Client: The target is a metal-dependent protease of the PAD1/JAB1 superfamily, from Nitrososphaerota: MNILVLGGNTRELLSSHAAASEPHESCALLFGDEQEDRTVVREVYPARNADESPVSFSISPEELIRGYVKAGEMGLDVVGIFHSHPSSEAAPSGKDRQYMITNPVPWLIYSGIDGSFRAYILDGDIAEIRVC

The starting nanobody is: QVQLVESGGGLVQAGGSLRLSCAASGILLSQAISAWYRQDPGKQRALVARITRKGGTTYDDSVKGRFTISRDNAKNTVHLQMNSLKPEDTAVYYCNAKLLLVEPGYWGQGTQVTVSS

Here is the predicted structure of the unmutated complex.
């Protein structure tokens, strides 16, 4: 898998969510479908950053379960995770890397510095994938 | 309110079979990585078998060819078929389910398997 497809107004929803959360990191679950060579994001599930931190994020277990219930109701999977870096580049931190090891799905990161979206997966090692 | 409930353990003679079942409520196992672990007295839990969301399976070398993990999405259950049982398979067996971002994941209370001579 080497492409993450952002359907509809996903970029606008995520950038607005990130801006509204500053100076804290924002986070969201990405709902959609996994296909042979790509992951297609069809819905964004914005989540509260329980860390309330500009350099880390977490989503409470209760909210994660609500997200999974919602994805199931929509006939979608939880296919990825989004978070923002208000003051740094869209690249995984050391903390992000540890989390990716146990959660091998696309990680979409938004930078508040330059407005970029970049995505990563664990494929033997951390690899950047194309965002379409 | 998430629960995993194991059943199907018991006492069996060497060479026999058991089928362990794990019923989940509060989550969909189709969205999870599911596994069976075993625990020997005084030791950490050890992986026996794992099944991914897409159905890929992995097994500890000691059980390959004898044990089969499977998932029934309609019943929201995961199973461990244990054939050709040996006394060394005696342990408490635990069901585990892991959802993306949920740490450490969910555990059942365990079911005892005892394999006699």
């Amino acid at each position: 898998m080497n492409i993450l497809v952002l359907g509809g107004n996903t970029r606008e929803l995520l950038s607005s969510h990130a801006a509204a959360s500053e100076p804290h990191e924002s986070c969201a679950l990405l709902f959609g479908d996994e296909q042979e060579d790509r992951t297609v994001v069809r819905e964004v599930y914005p989540a509260r950053n329980a860390d309330e931190s500009p350099v880390s994020f977490s989503i409470s277990p209760e909210e994660l379960i609500r997200g999974y219930v919602k994805a199931g109701e929509m006939g979608l999977d939880v296919v990825g995770i989004f978070h923002s870096h208000p003051s740094s580049e869209a690249a995984p931190s050391g903390k992000d890397r540890q989390y990716m090891i146990t959660n091998p799905v696309p990680w979409l990161i938004y930078s508040g510095i330059d407005g970029s979206f970049r995505a990563y997966i664990l494929d033997g090692d951390i690899a950047e994938i194309r965002v379409c | 309110q998430v629960q995993l409930v194991e059943s199907g353990g018991g006492l069996v003679q060497a060479g026999g079979s058991l089928r362990l079942s794990c019923a989940a409520s509060g989550i969909l196992l189709s969205q999870a990585i599911s596994a069976w672990y075993r625990q020997d007295p005084g030791k950490q839990r050890a992986l026996v078998a794992r099944i991914t969301r897409k159905g890929g399976t992995t097994y500890d070398d000691s059980v390959k060819g004898r044990f089969t993990i499977s998932r029934d999405n309609a019943k929201n259950t995961v199973h461990l078929q244990m054939n050709s049982l040996k006394p060394e398979d005696t342990a408490v067996y635990y069901c585990n389910a892991k959802l993306l971002l949920v740490e450490p994941g969910y555990w059942g209370q365990g079911t005892q398997v005892t394999v006699s001579s």

Consultant: All the structures and outcomes we discuss are computed, and none is measured.

Client: Numbering sequentially along each chain, the first trial puts tyrosine in place of Leu99, a binder CDR3 residue resting against the target's Tyr68. What happens?

Consultant: It comes out behind in the prediction. The model finds no reliable pose, so contacts cannot explain why.

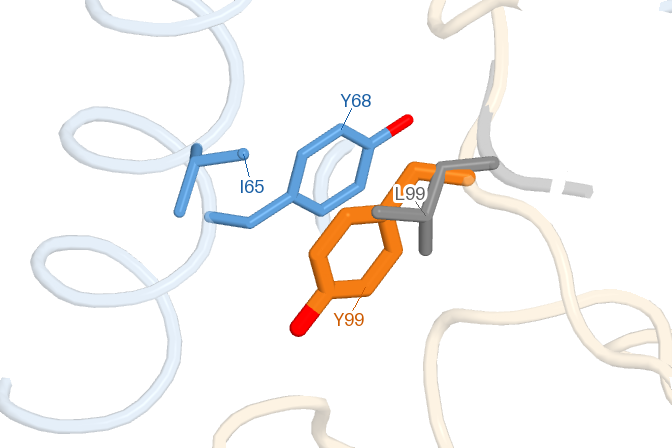
Tyrosine (orange) in place of Leu99 (gray), with the target's Ile65 and Tyr68 in blue. In every panel, a dashed line is a polar contact in that particular model; the text counts only contacts that most of the models share.

Client: What about tyrosine in place of Leu100 and isoleucine in place of Leu101, both in CDR3?

Consultant: Leu100 touches the target's Asn103 and Val105, and its backbone hydrogen-bonds to Tyr68. Leu101 meets the target's Leu64, Ile81 and Asn103, with a backbone hydrogen bond to that asparagine. The pair is computed to be unfavorable, with no dependable pose. Either new shape might fit this largely nonpolar patch poorly.

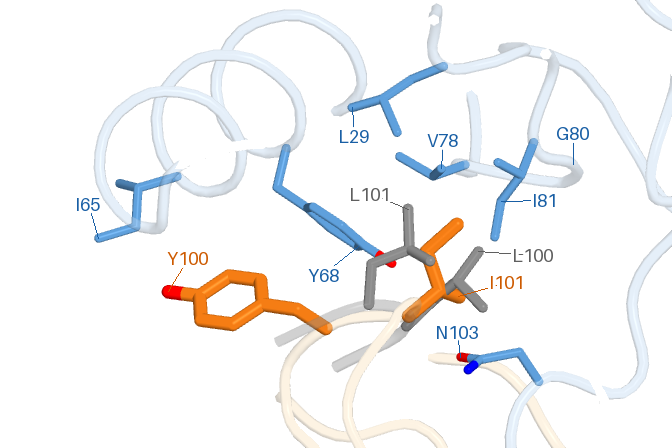
Tyrosine in place of Leu100 and isoleucine in place of Leu101, with target Tyr68, Ile81 and Asn103.

Client: And glycine in place of Leu100, with lysine in place of Glu103, which hydrogen-bonds from CDR3 to the target's Thr102?

Consultant: That design is far less likely to bind, by the model, and its placement is uncertain. Glycine removes a side chain and loosens the loop, while lysine reverses a charge; either could matter.

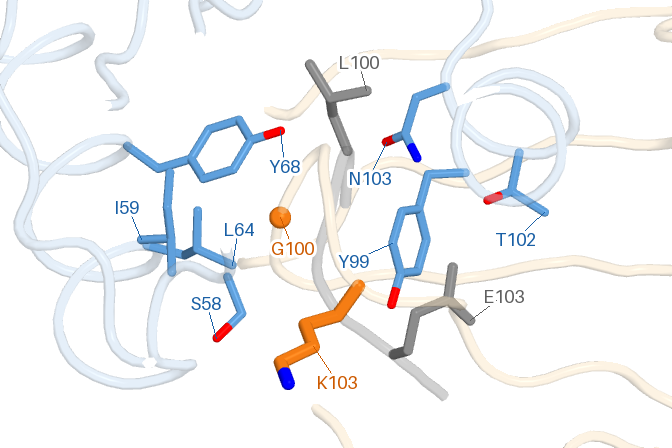
Glycine in place of Leu100 and lysine in place of Glu103, with target Tyr68, Thr102 and Asn103.

Client: At the same positions, how about phenylalanine in place of Leu100 and asparagine in place of Glu103?

Consultant: The prediction is about level, so the starting sequence remains the working design. Phenylalanine keeps leucine's contacts and adds the target's Gly80 and Ile81, while the new asparagine only grazes Thr102. A gain and a loss may cancel.

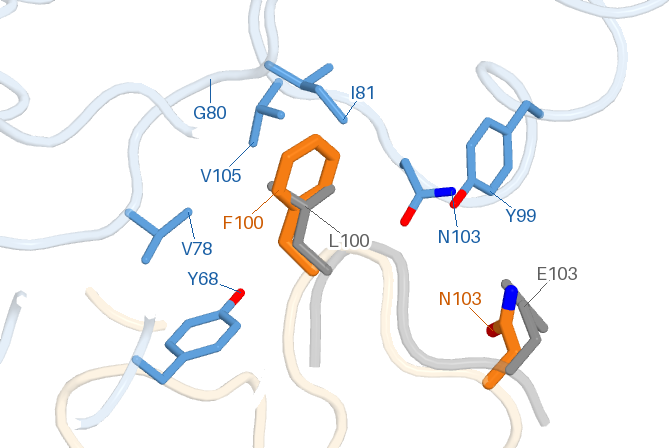
Phenylalanine in place of Leu100 and asparagine in place of Glu103, with target Gly80, Ile81 and Val105.

Client: Next is serine in place of Leu99 and phenylalanine in place of Leu101, the leucines beside the target's Tyr68 and Ile81, respectively.

Consultant: This is far inferior by the score and yields no trustworthy pose. Small, polar serine may give up packing against Tyr68, but the two effects cannot be separated.

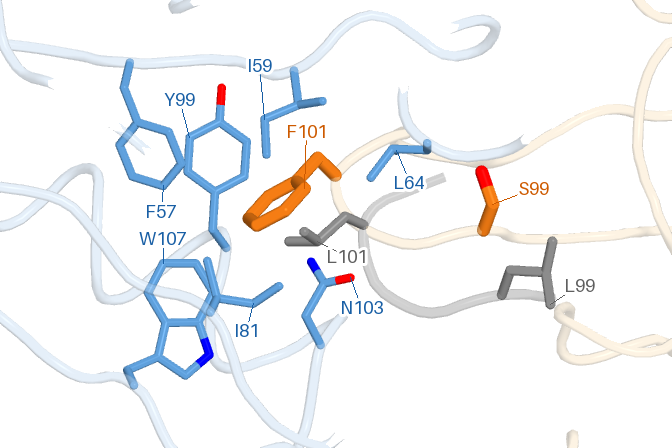
Serine in place of Leu99 and phenylalanine in place of Leu101, with target Leu64, Ile81 and Trp107.

Client: How does methionine in place of Leu99 fare alone, beside the target's Tyr68?

Consultant: It is predicted to diminish binding, with no clear pose. Being nonpolar is apparently not enough here.

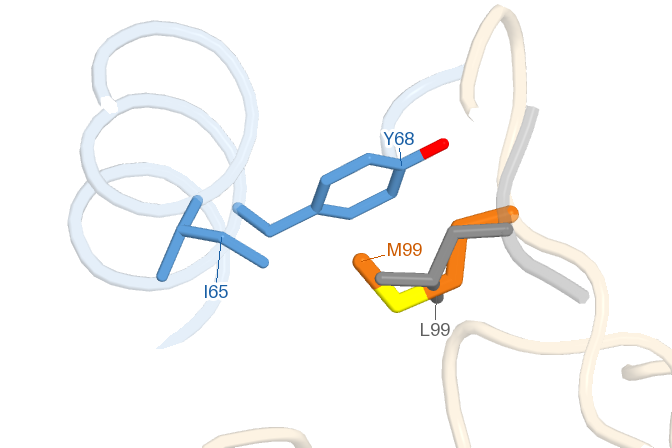
Methionine in place of Leu99, with target Ile65 and Tyr68.

Client: What of histidine in place of Leu100, plus aspartate in place of Tyr106, a CDR3 residue lying against the target's Ile65?

Consultant: They come out far behind in the prediction. There is no settled pose to inspect, though more polar side chains may suit the target's Val105 and Ile65 poorly.

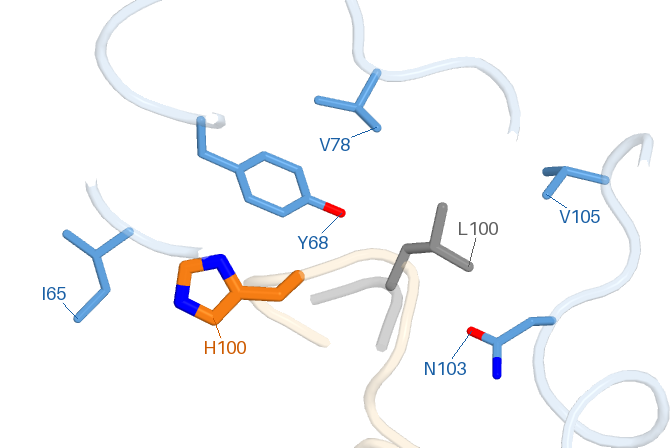
Histidine in place of Leu100, with target Tyr68, Asn103 and Val105.

Client: Now arginine in place of Ser30 in CDR1, and arginine in place of Lys54 in CDR2?

Consultant: Ser30 has no lasting contact, and Lys54 just brushes the target's Glu34. The pair is predicted to boost binding and enters the working design. Arg30 forms a salt bridge with the target's Asp77, and Arg54 with Glu34. Matching these negative charges probably outweighs the contacts lost by the binder's Leu100, Glu103 and Tyr106.

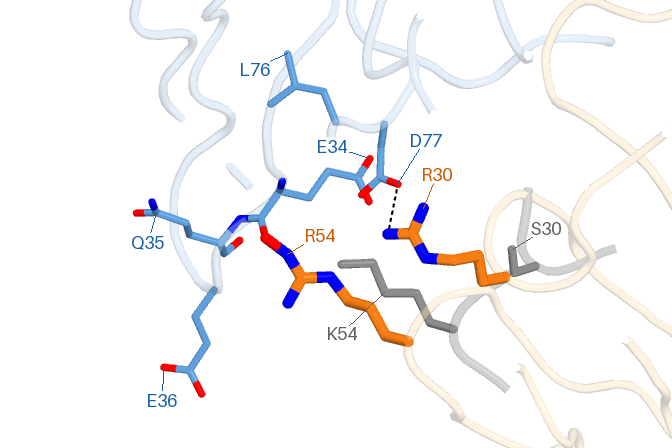
Arginines in place of Ser30 and Lys54, with target Glu34 and Asp77.

Client: On that design, what about tyrosine in place of Leu99 and phenylalanine in place of Leu101? The leucines still meet the target's Tyr68 and Ile81.

Consultant: The combination is inferior by the score. Without a reliable pose, the cause stays open.

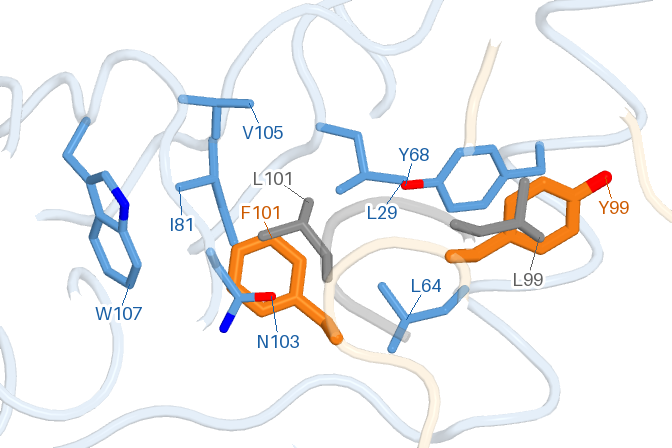
Tyrosine in place of Leu99 and phenylalanine in place of Leu101, with target Leu64, Tyr68 and Ile81.

Client: And aspartate in place of Arg30, the partner of the target's Asp77, with methionine in place of Leu101?

Consultant: That is computed to be strongly unfavorable, and no firm pose emerges. Trading a salt bridge for like charges is a plausible cause, though methionine may contribute.

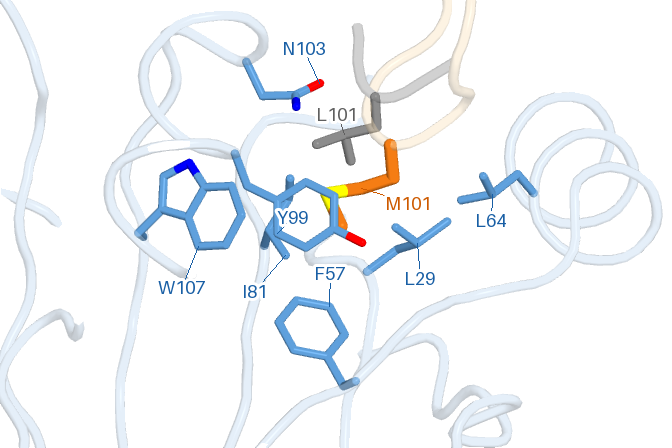
Methionine in place of Leu101, with target Leu64, Ile81 and Asn103.

Client: What about phenylalanine in place of Leu101 with threonine in place of Val102, its CDR3 neighbor, which touches the target's Leu64 and Tyr68?

Consultant: It is less likely to bind, by the model. The ring contacts the target's Phe57, Ile81, Tyr99 and Trp107, but threonine scarcely reaches Leu64, and the binder's Gln31 loses its hydrogen bond. Threonine's hydroxyl may be ill suited to that nonpolar surface.

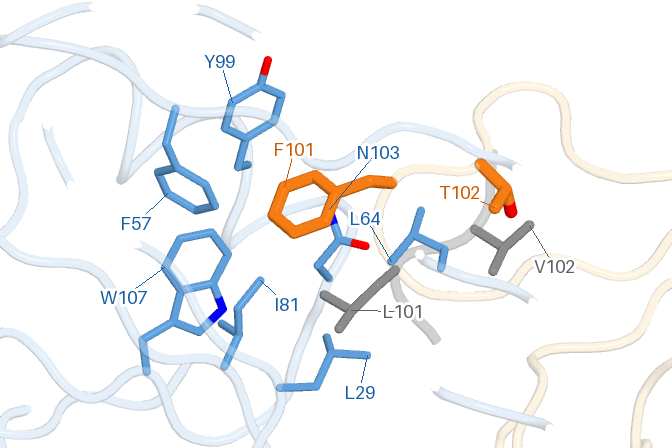
Phenylalanine in place of Leu101 and threonine in place of Val102, with target Phe57, Leu64 and Trp107.

Client: Suppose phenylalanine in place of Leu101 comes with serine in place of Gly26, a CDR1 residue with no stable target contact?

Consultant: That comes out ahead in the prediction, and both swaps carry forward. Phe101 keeps leucine's contacts and adds the target's Leu29, Val78, Gly80 and Val105, while Ser26 only skims Val69. The binder's Val2 and Tyr106 also pick up the target's Ile65. The ring probably fills the nonpolar pocket more fully, although neither swap is tested alone.

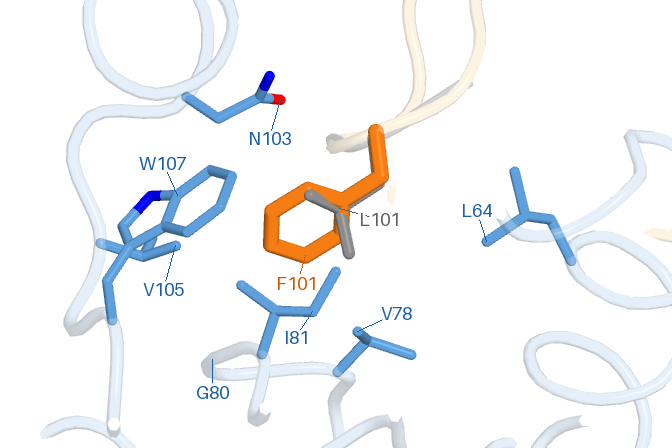
Phenylalanine in place of Leu101, with target Leu64, Val78, Ile81 and Val105.

Client: Next, tyrosine in place of Leu99, against the target's Tyr68, and isoleucine in place of Val102, now touching only Leu64?

Consultant: The pair is superior by the score and joins the working design. The binder's Tyr99 stays on Tyr68, and Ile102 reaches both Leu64 and Tyr68. The binder's Ile27 also meets Tyr68, though Tyr106 loses its contact. Fuller packing around that target ring may explain the gain. Tyrosine alone falls behind in the first trial, so its effect may depend on its neighbors.

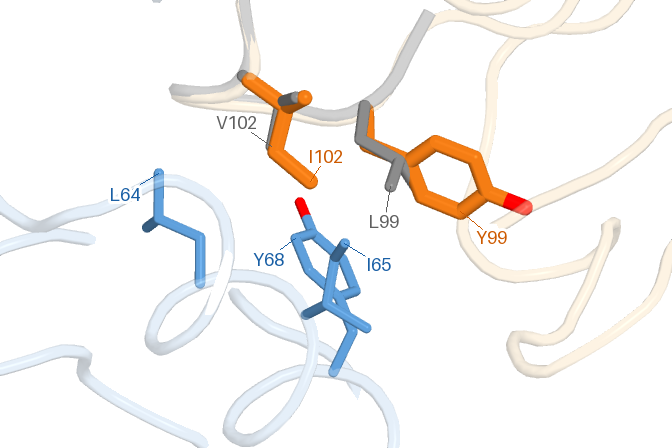
Tyrosine in place of Leu99 and isoleucine in place of Val102, with target Leu64, Ile65 and Tyr68.

Client: And arginine in place of Tyr99, at that same contact with the target's Tyr68?

Consultant: It is predicted to diminish binding sharply. Arginine still touches Tyr68, but the pose shifts, and the binder loses Ile27's packing and Gln31's hydrogen bond there. A flexible, charged side chain seems to unsettle this cluster.

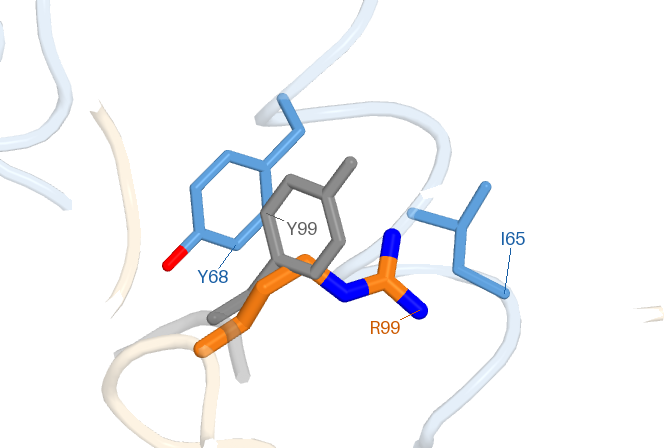
Arginine in place of Tyr99, with target Ile65 and Tyr68.

Client: How about serine in place of Arg30 and isoleucine in place of Tyr99, the partners of the target's Asp77 and Tyr68?

Consultant: They come out far behind in the prediction, without a convincing pose. Serine cannot make the salt bridge and isoleucine lacks the broad ring; both losses could contribute.

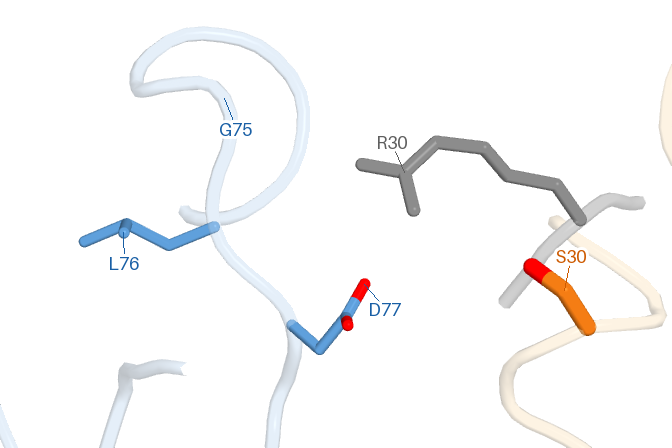
Serine in place of Arg30, with target Gly75, Leu76 and Asp77.

Client: What about phenylalanine in place of Ile27 in CDR1, and serine in place of Arg53 in CDR2?

Consultant: Ile27 leans on the target's Tyr68, and Arg53 makes a salt bridge with Glu34. The result is far inferior by the score. Phe27 spreads over the target's Ile65, Tyr68 and Val69, but Ser53 holds no contact, and Phe101 loses the target's Val78 and Gly80. The missing bridge or the reduced pocket packing may be responsible, even though the binder's Arg54 pairs with Glu34.

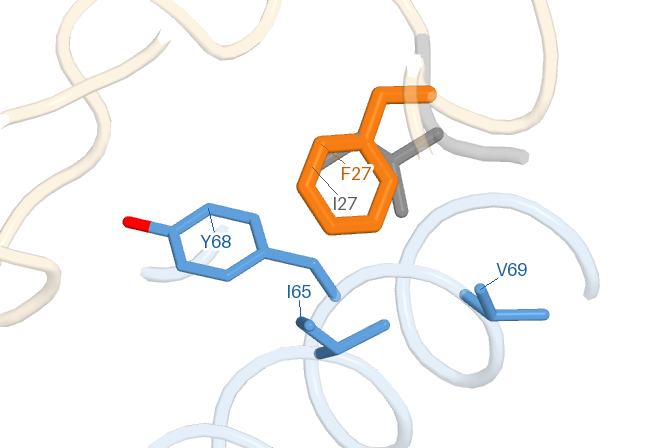
Phenylalanine in place of Ile27, with target Ile65, Tyr68 and Val69.

Client: And histidine in place of Gln31, the CDR1 residue that touches the target's Tyr68 and hydrogen-bonds to its backbone?

Consultant: This swap is computed to be favorable and is kept. His31 sits against the target's Tyr68, Ala71 and Asp77, and hydrogen-bonds to the backbone of Leu76 instead. A flat, polar ring probably suits a spot offering both packing and a backbone partner.

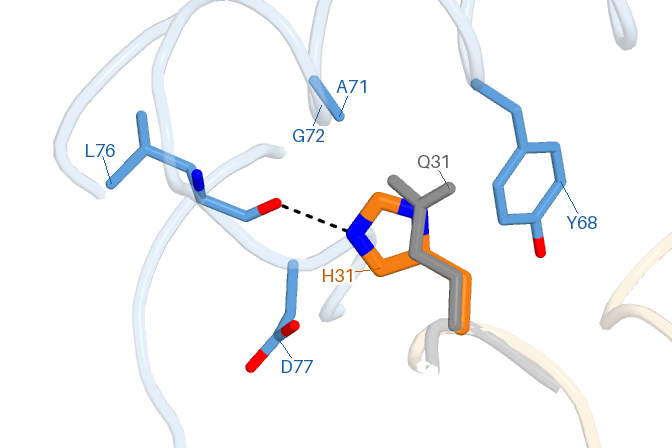
Histidine in place of Gln31, with target Tyr68, Ala71, Leu76 and Asp77.

Client: Which design is best overall?

Consultant: This one, far more likely to bind than the start, by the model: QVQLVESGGGLVQAGGSLRLSCAASSILLRHAISAWYRQDPGKQRALVARITRRGGTTYDDSVKGRFTISRDNAKNTVHLQMNSLKPEDTAVYYCNAKYLFIEPGYWGQGTQVTVSS

It carries Ser26, Arg30, His31, Arg54, Tyr99, Phe101 and Ile102.

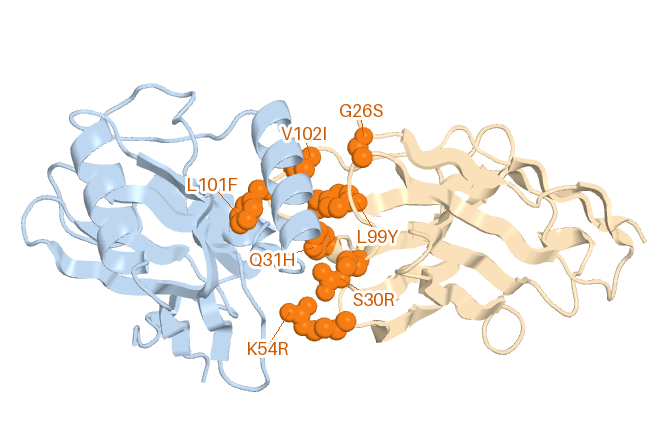
The final complex, with the target pale blue, the binder pale orange and the changed side chains as orange spheres.

Client: So what does this target want from a binder?

Consultant: The predictions favor a nonpolar CDR3: leucine or perhaps phenylalanine at 100, phenylalanine at 101 in the pocket around the target's Leu64 and Ile81, and isoleucine at 102. The binder's Ile27, His31 and Tyr99 gather around the target's helical Tyr68, with histidine also supplying a hydrogen bond. Arginines at 30 and 53 complement the target's Asp77 and Glu34.

The predictions disfavor arginine at 99, and combinations that remove either of those salt bridges or put glycine or histidine at 100 or threonine at 102. The rings at 99 and 101 come out ahead only in certain combinations, so judge them together with their neighbors.